# Binding the methionine-and-tryptophan face of a hemerythrin-like domain

A lone tryptophan marks one end of the binding site here, and a run of methionines leads away from it along the surface. Around these greasy residues sit a few acidic ones, so a binder has to offer both nonpolar bulk and well-placed charge. The target is a bacterial hemerythrin-like domain-containing protein, and the binder is a 72-residue minibinder. Both the structures and the outcomes below are computed: each verdict is a predicted change in binding, and nothing has been measured.

Target sequence: MEIVKWRAEYATLVAEFDEEHKQIVRLINELYNGLKEEQAEEVVKDALQELVEYTHFHFDHEERLMRRFLYPGYTEQKRQHDSFRSTINDVNAMVEQGVTGMGLPLLQMLREWLVTHILEVDKKYGTFFRDKGFG

Starting design: SVLEKRARVYLKMIMLRPKKGPPRNIKTEEEYKEWAISYVKAEAEALKKKGILTEAEAKELIRLFVKRLNAQ

Predicted structure:
């Protein structure tokens, strides 16, 4: 069962980032399946924590390379990343405190953001980094 | 409280959602604030109609947004 299916059009053609985007897609789908199959609360919490941690890692990685190569879109990318970081951290904190009812509506909103971010924002850096010989 | 925490998170999700900017005919800060409040109210109402938020949570969400908007 997949709430997000990887599509070739999501590719930035920067191989390392494309693999990281695929991993985020897998983690979103794992969390979705845990919620739909009503798996134990701790299993769902662990899946959410893994998604949160990987998202932080991925954004940190993109931002580091954007700074290193002076990507003109860095400030806007970081602004969008920071907004998502703040949101997912707050969601994770609520789930850890036992607040219920945050599952599927949250995932639908996160899916919407991720796909839009990849298609409209992340793909722009693909050309830039390939021109630097990175991809 | 749970009510306040849920209101805060959903306000953040509303503000995170991709959206168009304000209408081009907005020329004053007051007009911008009115537009922004109207946008957030519409999004909160949609979440309420979907059963995601209670009436109380939607009201708290709007209160939090107006408070932030006025605290500049």

The tryptophan is the target's Trp113, and the methionines are Met94, Met102 and Met109. In the starting design, helix 1 of the binder does most of the work. Leu16 packs against Trp113 and Phe84, while Tyr10 and Met13 cover the methionines. Lys12 forms a salt bridge with Asp90, and Arg17 forms one with Glu112. Arg6 hydrogen-bonds to the backbone of Thr100.

## The long face of helix 1

The first variant carries Arg6Lys + Tyr10Asn + Lys12His + Ile14Leu. It is a much poorer predicted binder than the starting design, which remains the best design so far. Before the change, Arg6 packs on Val99 and bonds to the Thr100 backbone, Tyr10 lies on Met102 and Met109, and Lys12 engages Ser86, Thr87 and Asp90. Ile14 makes only slight contact with Met109. The model finds no reliable placement for the variant, so its new contacts cannot be read. One likely factor is that histidine, mostly uncharged at neutral pH, is a weaker partner for Asp90 than lysine.

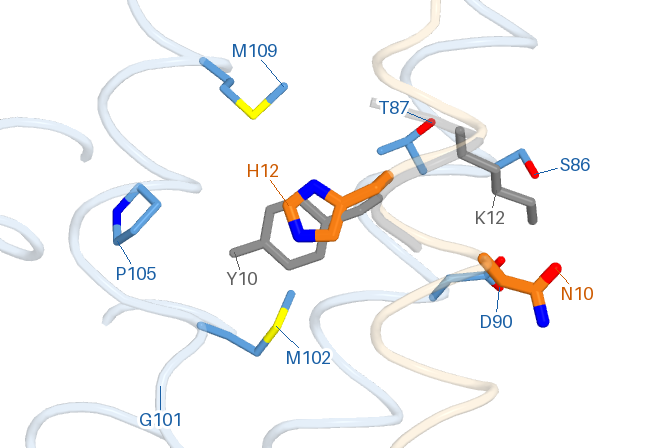
Close-up of Lys12His and Tyr10Asn laid onto the earlier design's pose, with the old side chains gray, the new ones orange and target residues Ser86, Thr87, Asp90, Gly101, Met102, Pro105 and Met109 blue. Only one of the repeated predictions is pictured each time, with dashes for its possible hydrogen bonds; a bond that most other predictions lack is treated as absent in the text.

The next variant combines Arg6Asp + Tyr10Asp + Leu16Lys + Arg17Lys, and it too is a much poorer predicted binder. The best design so far does not change. Leu16 starts out packed on Ser83, Phe84, Thr87 and Trp113, and Arg17 is paired with Glu112. Again the predicted pose is too uncertain to show what the new residues touch. Three of the four substitutions put a charge where the binder had a nonpolar or aromatic side chain, or reverse an existing charge, which probably suits this largely greasy surface badly.

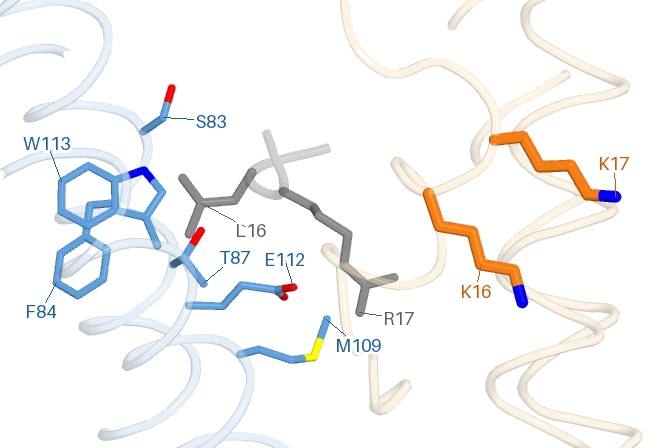
Close-up of Leu16Lys and Arg17Lys laid onto the earlier design's pose, with target residues Ser83, Phe84, Thr87, Met109, Glu112 and Trp113.

A smaller variant pairs Arg6Phe + Met13Ile. It is a poorer predicted binder, and the best design so far stays in place. Arg6 has its packing on Val99 and its bond to the Thr100 backbone; Met13 packs on Thr87, Leu106 and Met109. No dependable pose emerges, so the two effects cannot be separated. Phenylalanine has no polar group in its side chain, so the bond to Thr100 presumably goes.

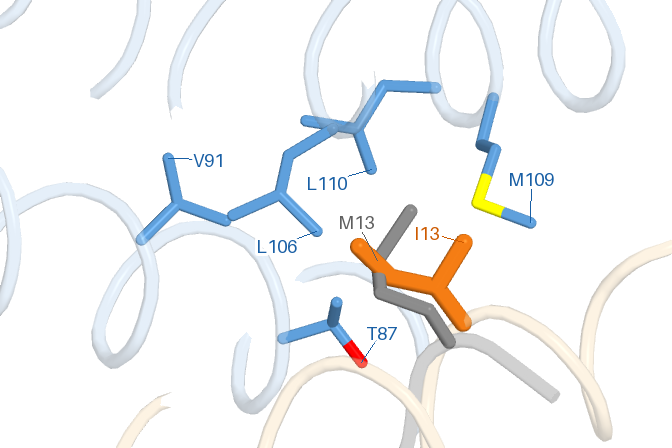
Close-up of Met13Ile, with target residues Thr87, Val91, Leu106, Met109 and Leu110.

## Where helix 1 runs into the loop

Arg17Met + Pro18His changes two neighbors at the end of helix 1. This variant is a much better predicted binder and becomes the best design so far. Arg17 gives up its salt bridge with Glu112, and Met17 instead packs on Gln108, Met109 and Glu112. Pro18 loses its packing on Thr116, as His18 holds no lasting contact. Elsewhere, the binder's Arg24 picks up a salt bridge with Glu112, Lys12 adds packing on Ser86, and Glu43 reaches Pro105, while Ile52 leaves Pro105. A plausible reading is that a nonpolar side chain suits the area beside Met109, with Arg24 now answering the charge on Glu112.

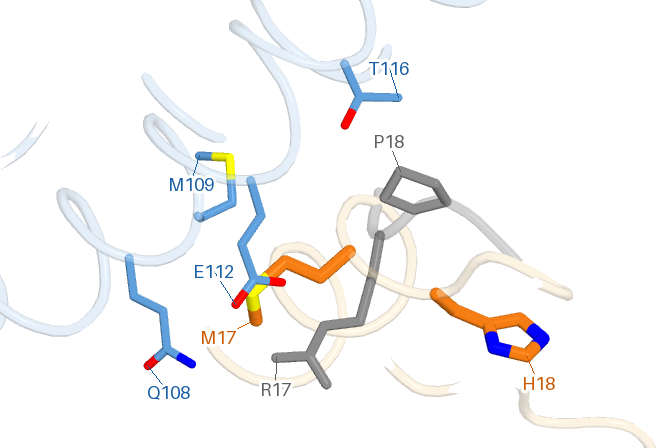
Close-up of Arg17Met and Pro18His, with target residues Gln108, Met109, Glu112 and Thr116.

## The start of helix 1, near Met94 and Thr100

Lys5Glu + Arg8Lys + Trp35Tyr + Tyr39Ile gives a much poorer predicted binder, so the Met17 and His18 design stays the best so far. Lys5 packs on Met94 and hydrogen-bonds to Gln97; Glu5 keeps the packing but not the bond. Arg8 only grazes Asp90, whereas Lys8 forms a salt bridge with it. Residue 35 has no lasting target contact in either form, and Ile39 loses the light touch Tyr39 had on Pro105 and Gln108. Tyr10 also leaves Pro105, and Arg24 drops its salt bridge with Glu112. The negative charge at position 5, on a face that already holds Asp90, may contribute.

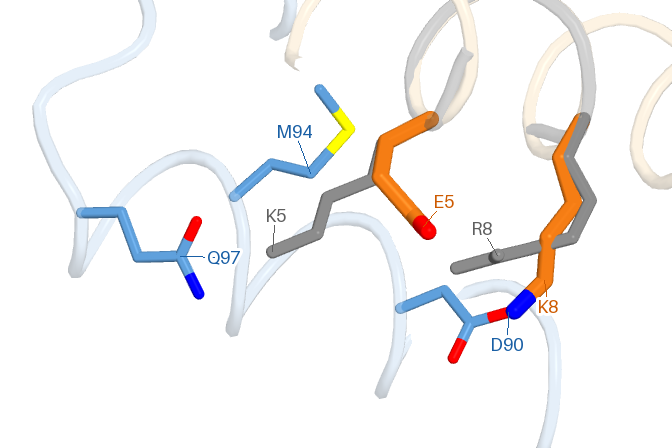
Close-up of Lys5Glu and Arg8Lys, with target residues Asp90, Met94 and Gln97.

Arg6Lys returns in the next variant, this time as Arg6Lys + Ile52Lys. It is a poorer predicted binder, and the best design so far is kept. Lys6 holds the bond to the Thr100 backbone but packs on Met102 where Arg6 packs on Met94. Ile52 packs on Thr100, and Lys52 hardly reaches it. Tyr10 gains packing on Met102 and a bond to the Gly101 backbone, and Tyr39 gains a bond to Gln108. Against that, Lys5 loses its bond to Gln97 and Lys12 its packing on Ser86. With gains and losses this mixed, the contacts do not clearly explain the result.

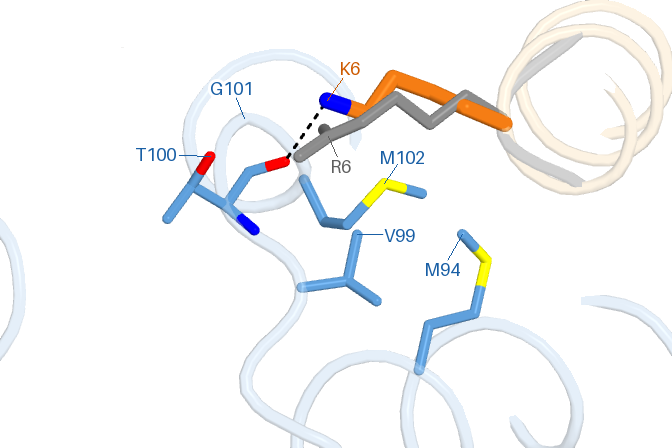
Close-up of Arg6Lys, with target residues Met94, Val99, Thr100, Gly101 and Met102.

Arg6Ile + Arg24Glu produces a much poorer predicted binder, and again nothing is carried forward. Ile6 still packs on Met94 but loses the bond to the Thr100 backbone. Arg24 has a salt bridge with Glu112, and Glu24 has no steady partner. The whole binder shifts: Val2 moves from Val99 to Gln97, Lys5 swaps Met94 and Gln97 for Asp90, and Val9 gains Val91. Like charges at Glu24 and Glu112 would be expected to repel, though the two substitutions cannot be told apart.

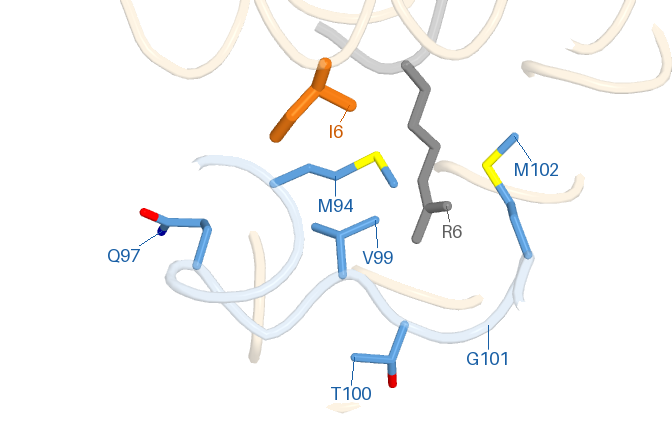
Close-up of Arg6Ile, with target residues Met94, Gln97, Val99, Thr100, Gly101 and Met102.

## The loop after helix 1

His18Pro + Lys20Asn + Pro22Glu + Glu29Lys touches the loop and the start of helix 2. The variant is an equally good predicted binder, within the noise of the comparison, and the best design so far is retained. Pro18 regains contact, packing on Glu112 and Thr116. Positions 20, 22 and 29 have no lasting target contact before or after, and Tyr10 adds packing on Met102. Such a small net effect probably reflects how little most of these side chains meet the target.

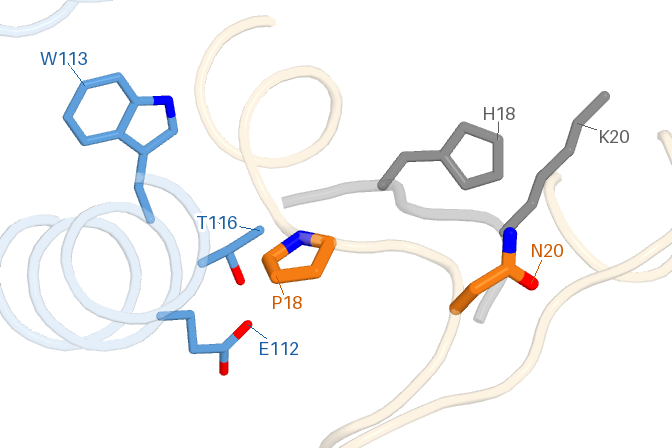
Close-up of His18Pro and Lys20Asn, with the old binder laid onto the new pose and target residues Glu112, Trp113 and Thr116.

## The greasy center and its helix 2 neighbors

Arg6Leu + Leu16Asn is a much poorer predicted binder, leaving the best design so far as it was. Leu6 packs on Met94, Val99 and Met102, but the bond to the Thr100 backbone is gone. Leu16 packs on Ser83, Phe84, Thr87, Met109 and Trp113; Asn16 keeps only Met109. The pose moves as well, with Val2 going from Val99 to Gln97 and Lys5 losing both Met94 and Gln97, while Val9 gains Val91 and Tyr10 gains Met102. Asparagine is polar and a poor match for Phe84 and Trp113, which likely accounts for part of the loss.

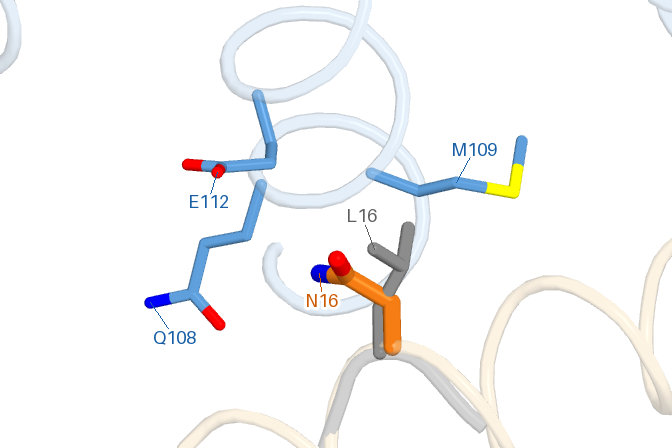
Close-up of Leu16Asn, with the old binder laid onto the new pose and target residues Gln108, Met109 and Glu112.

Next comes Arg8Asn + Lys12His + Met13Tyr + Tyr39Ile, a much poorer predicted binder that is not carried forward. In the best design so far, Lys12 bonds to Ser86, packs on Ser86 and Thr87, and pairs with Asp90. Met13 packs on Pro105, Leu106 and Met109, while Arg8 and Tyr39 make only light contact. The variant's pose is not trustworthy enough to list replacements. Asn8 and His12 together remove positive charge near Asp90, a probable cost.

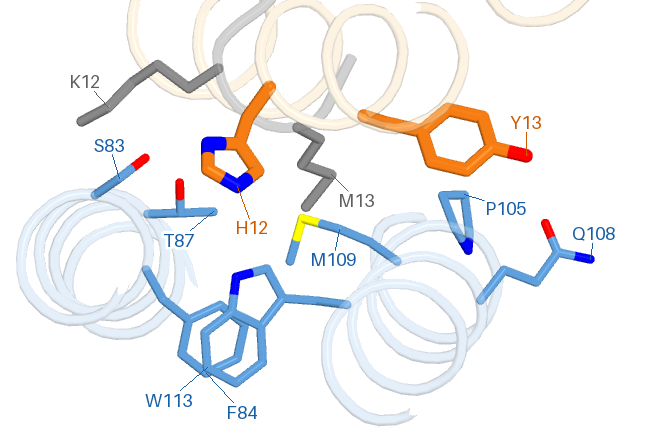
Close-up of Lys12His and Met13Tyr, with target residues Ser83, Phe84, Thr87, Pro105, Gln108, Met109 and Trp113.

Lys5Gln + Met13Ile + Pro23Tyr + Leu47Asn is a better predicted binder, and all four substitutions pass into the new best design so far. Gln5 keeps both the packing on Met94 and the bond to Gln97. Ile13 stays on Pro105 and Met109 but lets go of Leu106. Position 23 has no steady contact either way. On helix 2, Leu47 packs on Gly101, and Asn47 does the same while adding a bond to the Gly101 backbone. Tyr10 gains Met102, and Tyr39 now packs on and bonds to Gln108. The added polar contact at Gly101 may help, but no single substitution can take the credit.

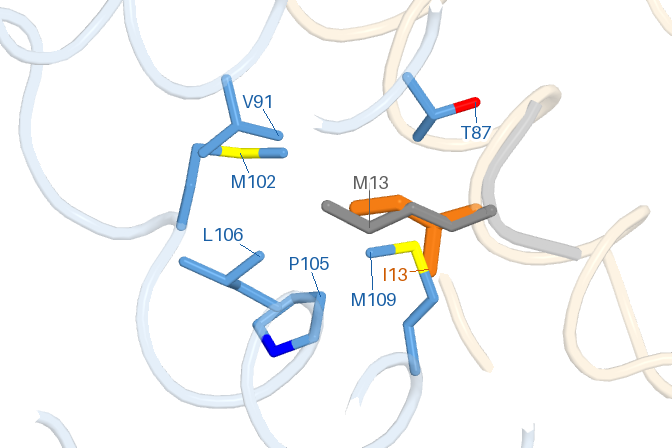
Close-up of Met13Ile, with target residues Thr87, Val91, Met102, Pro105, Leu106 and Met109.

Set against that design, Arg6Val + Tyr10Phe + Lys12Glu + Pro22Gly is a much poorer predicted binder, so it is dropped. Arg6 packs on Met94 and bonds to the Thr100 backbone, Tyr10 packs on Met102 and Pro105, Lys12 holds Ser86, Thr87 and Asp90, and Pro22 just brushes Glu112. The replacements have no confidently modelled contacts. Glu12 would set a negative charge toward Asp90, a likely source of repulsion.

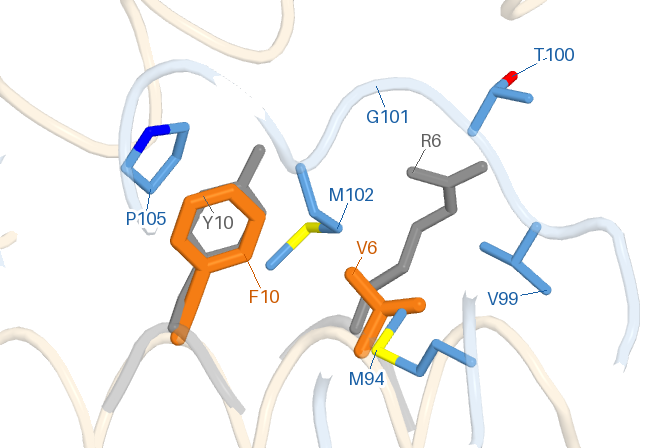
Close-up of Arg6Val and Tyr10Phe laid onto the earlier design's pose, with target residues Met94, Val99, Thr100, Gly101, Met102 and Pro105.

Arg6Leu + Ile13Phe + Leu16Val + Tyr39Val stays nonpolar throughout, and is a much poorer predicted binder. The best design so far is unchanged. It has Ile13 on Pro105 and Met109, Leu16 across Ser83, Phe84, Thr87, Met109 and Trp113, and Tyr39 bonded to Gln108, besides Arg6's contacts. The variant's own placement is unclear. Valine is smaller than leucine and may fill the space by Trp113 less well.

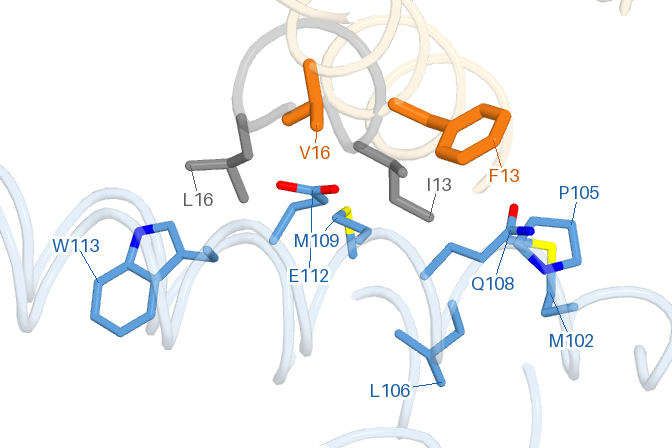
Close-up of Ile13Phe and Leu16Val, with target residues Met102, Pro105, Leu106, Gln108, Met109, Glu112 and Trp113.

## Both helices at the rim

Arg6Lys + Tyr39Glu makes a poorer predicted binder, and the best design so far holds. Lys6 packs on Met94 and Met102 and retains the bond to the Thr100 backbone. Tyr39 loses its bond and packing on Gln108, with Glu39 scarcely touching it. Lys20 gains a bond to Gln80, Arg24 a salt bridge with Glu120, and Ile52 packing on Gly101; Gln5 loses its bond to Gln97, and Asn47 its packing on Gly101. Since Lys6 keeps its contacts, the loss of the aromatic ring at 39 is a reasonable suspect, but not a proven one.

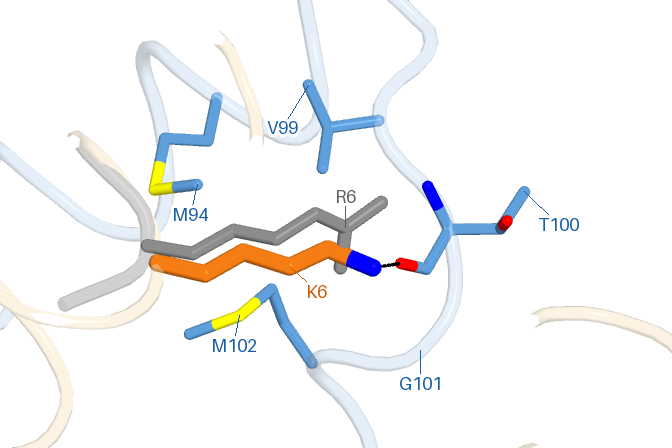
Close-up of Arg6Lys, with target residues Met94, Val99, Thr100, Gly101 and Met102.

Arg8Lys + Tyr10Ala is also a poorer predicted binder and goes no further. Arg8 has a salt bridge with Asp90 in the best design so far, and Lys8 merely skims that residue. Tyr10 packs on Met102 and Pro105, and Ala10 has no steady contact at all. The bond from Gln5 to Gln97 disappears too. Alanine is probably too small to cover what tyrosine covers.

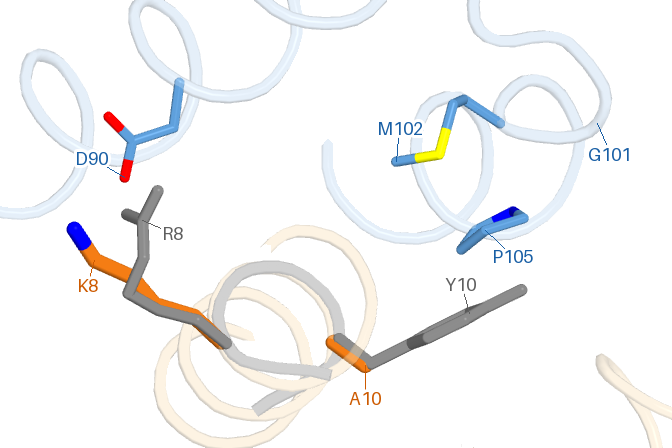
Close-up of Tyr10Ala and Arg8Lys, with target residues Asp90, Gly101, Met102 and Pro105.

Leu16Asn + Met17Ala + Tyr23Asp + Glu43Met gives a poorer predicted binder, and the best design so far stands. Asn16 gains bonds to Ser83 and Thr87 and packs on Ser83 and Met109, but no longer on Phe84 or Trp113. Met17 packs on Gln108 and Met109, while Ala17 only just meets Met109. Position 23 is again without steady contact, and Met43 adds Leu104 to Pro105. Gln5 loses its bond to Gln97, and Tyr39 and Asn47 lose packing. The new polar bonds apparently do not make up for the nonpolar surface given up.

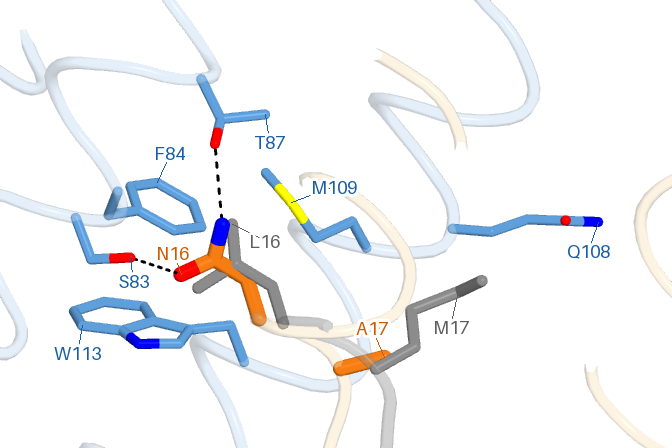
Close-up of Leu16Asn and Met17Ala, with target residues Ser83, Phe84, Thr87, Gln108, Met109 and Trp113.

## The best design overall

The best design overall is the one that combines Lys5Gln, Met13Ile, Arg17Met, Pro18His, Pro23Tyr and Leu47Asn. It is a much better predicted binder than the starting design, and its modelled interface is confident.

Best design: SVLEQRARVYLKIIMLMHKKGPYRNIKTEEEYKEWAISYVKAEAEANKKKGILTEAEAKELIRLFVKRLNAQ

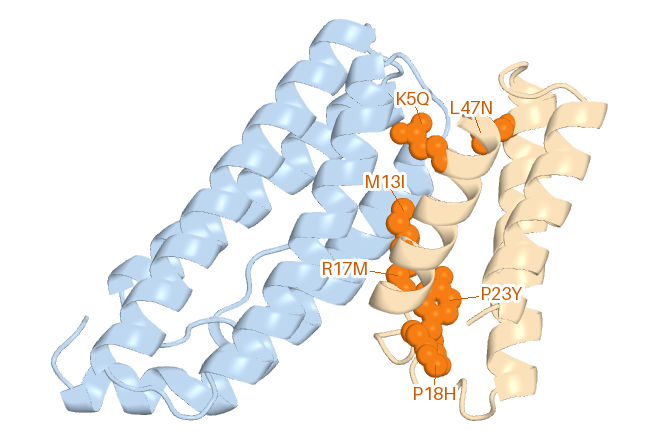
The whole final complex, with the target pale blue, the binder pale orange and the side chains that differ from the start shown as orange spheres.

## What this target wants from a binder

The predictions favor a helix 1 that is nonpolar in the middle and positively charged toward Asp90. Every variant here combines substitutions, so these lessons describe patterns, not isolated effects.

Position 16 calls for leucine against Phe84 and Trp113; variants with lysine, asparagine or valine there are all predicted to be poorer. Position 17 does well with methionine beside Met109. Position 13 accepts isoleucine in the best design, whereas the variants with tyrosine or phenylalanine do much worse. Position 10 favors tyrosine over Met102 and Pro105, since asparagine, aspartate, phenylalanine and alanine all appear only in poorer variants.

Position 12 wants lysine for Asp90 and Ser86, not histidine or glutamate. Position 6 favors arginine, which combines packing on Met94 with a bond to the Thr100 backbone. Lysine can keep that bond, yet its variants still fall short. Position 5 takes glutamine, while glutamate looks risky.

On helix 2, tyrosine at 39 serves Gln108, and asparagine at 47 suits the Gly101 backbone. The loop around 18 to 22 seems more forgiving, but an acidic residue at 24, facing Glu112, is best avoided. Above all, the predictions advise against negative charge near Asp90 and Glu112, and against polar or undersized side chains beside Trp113.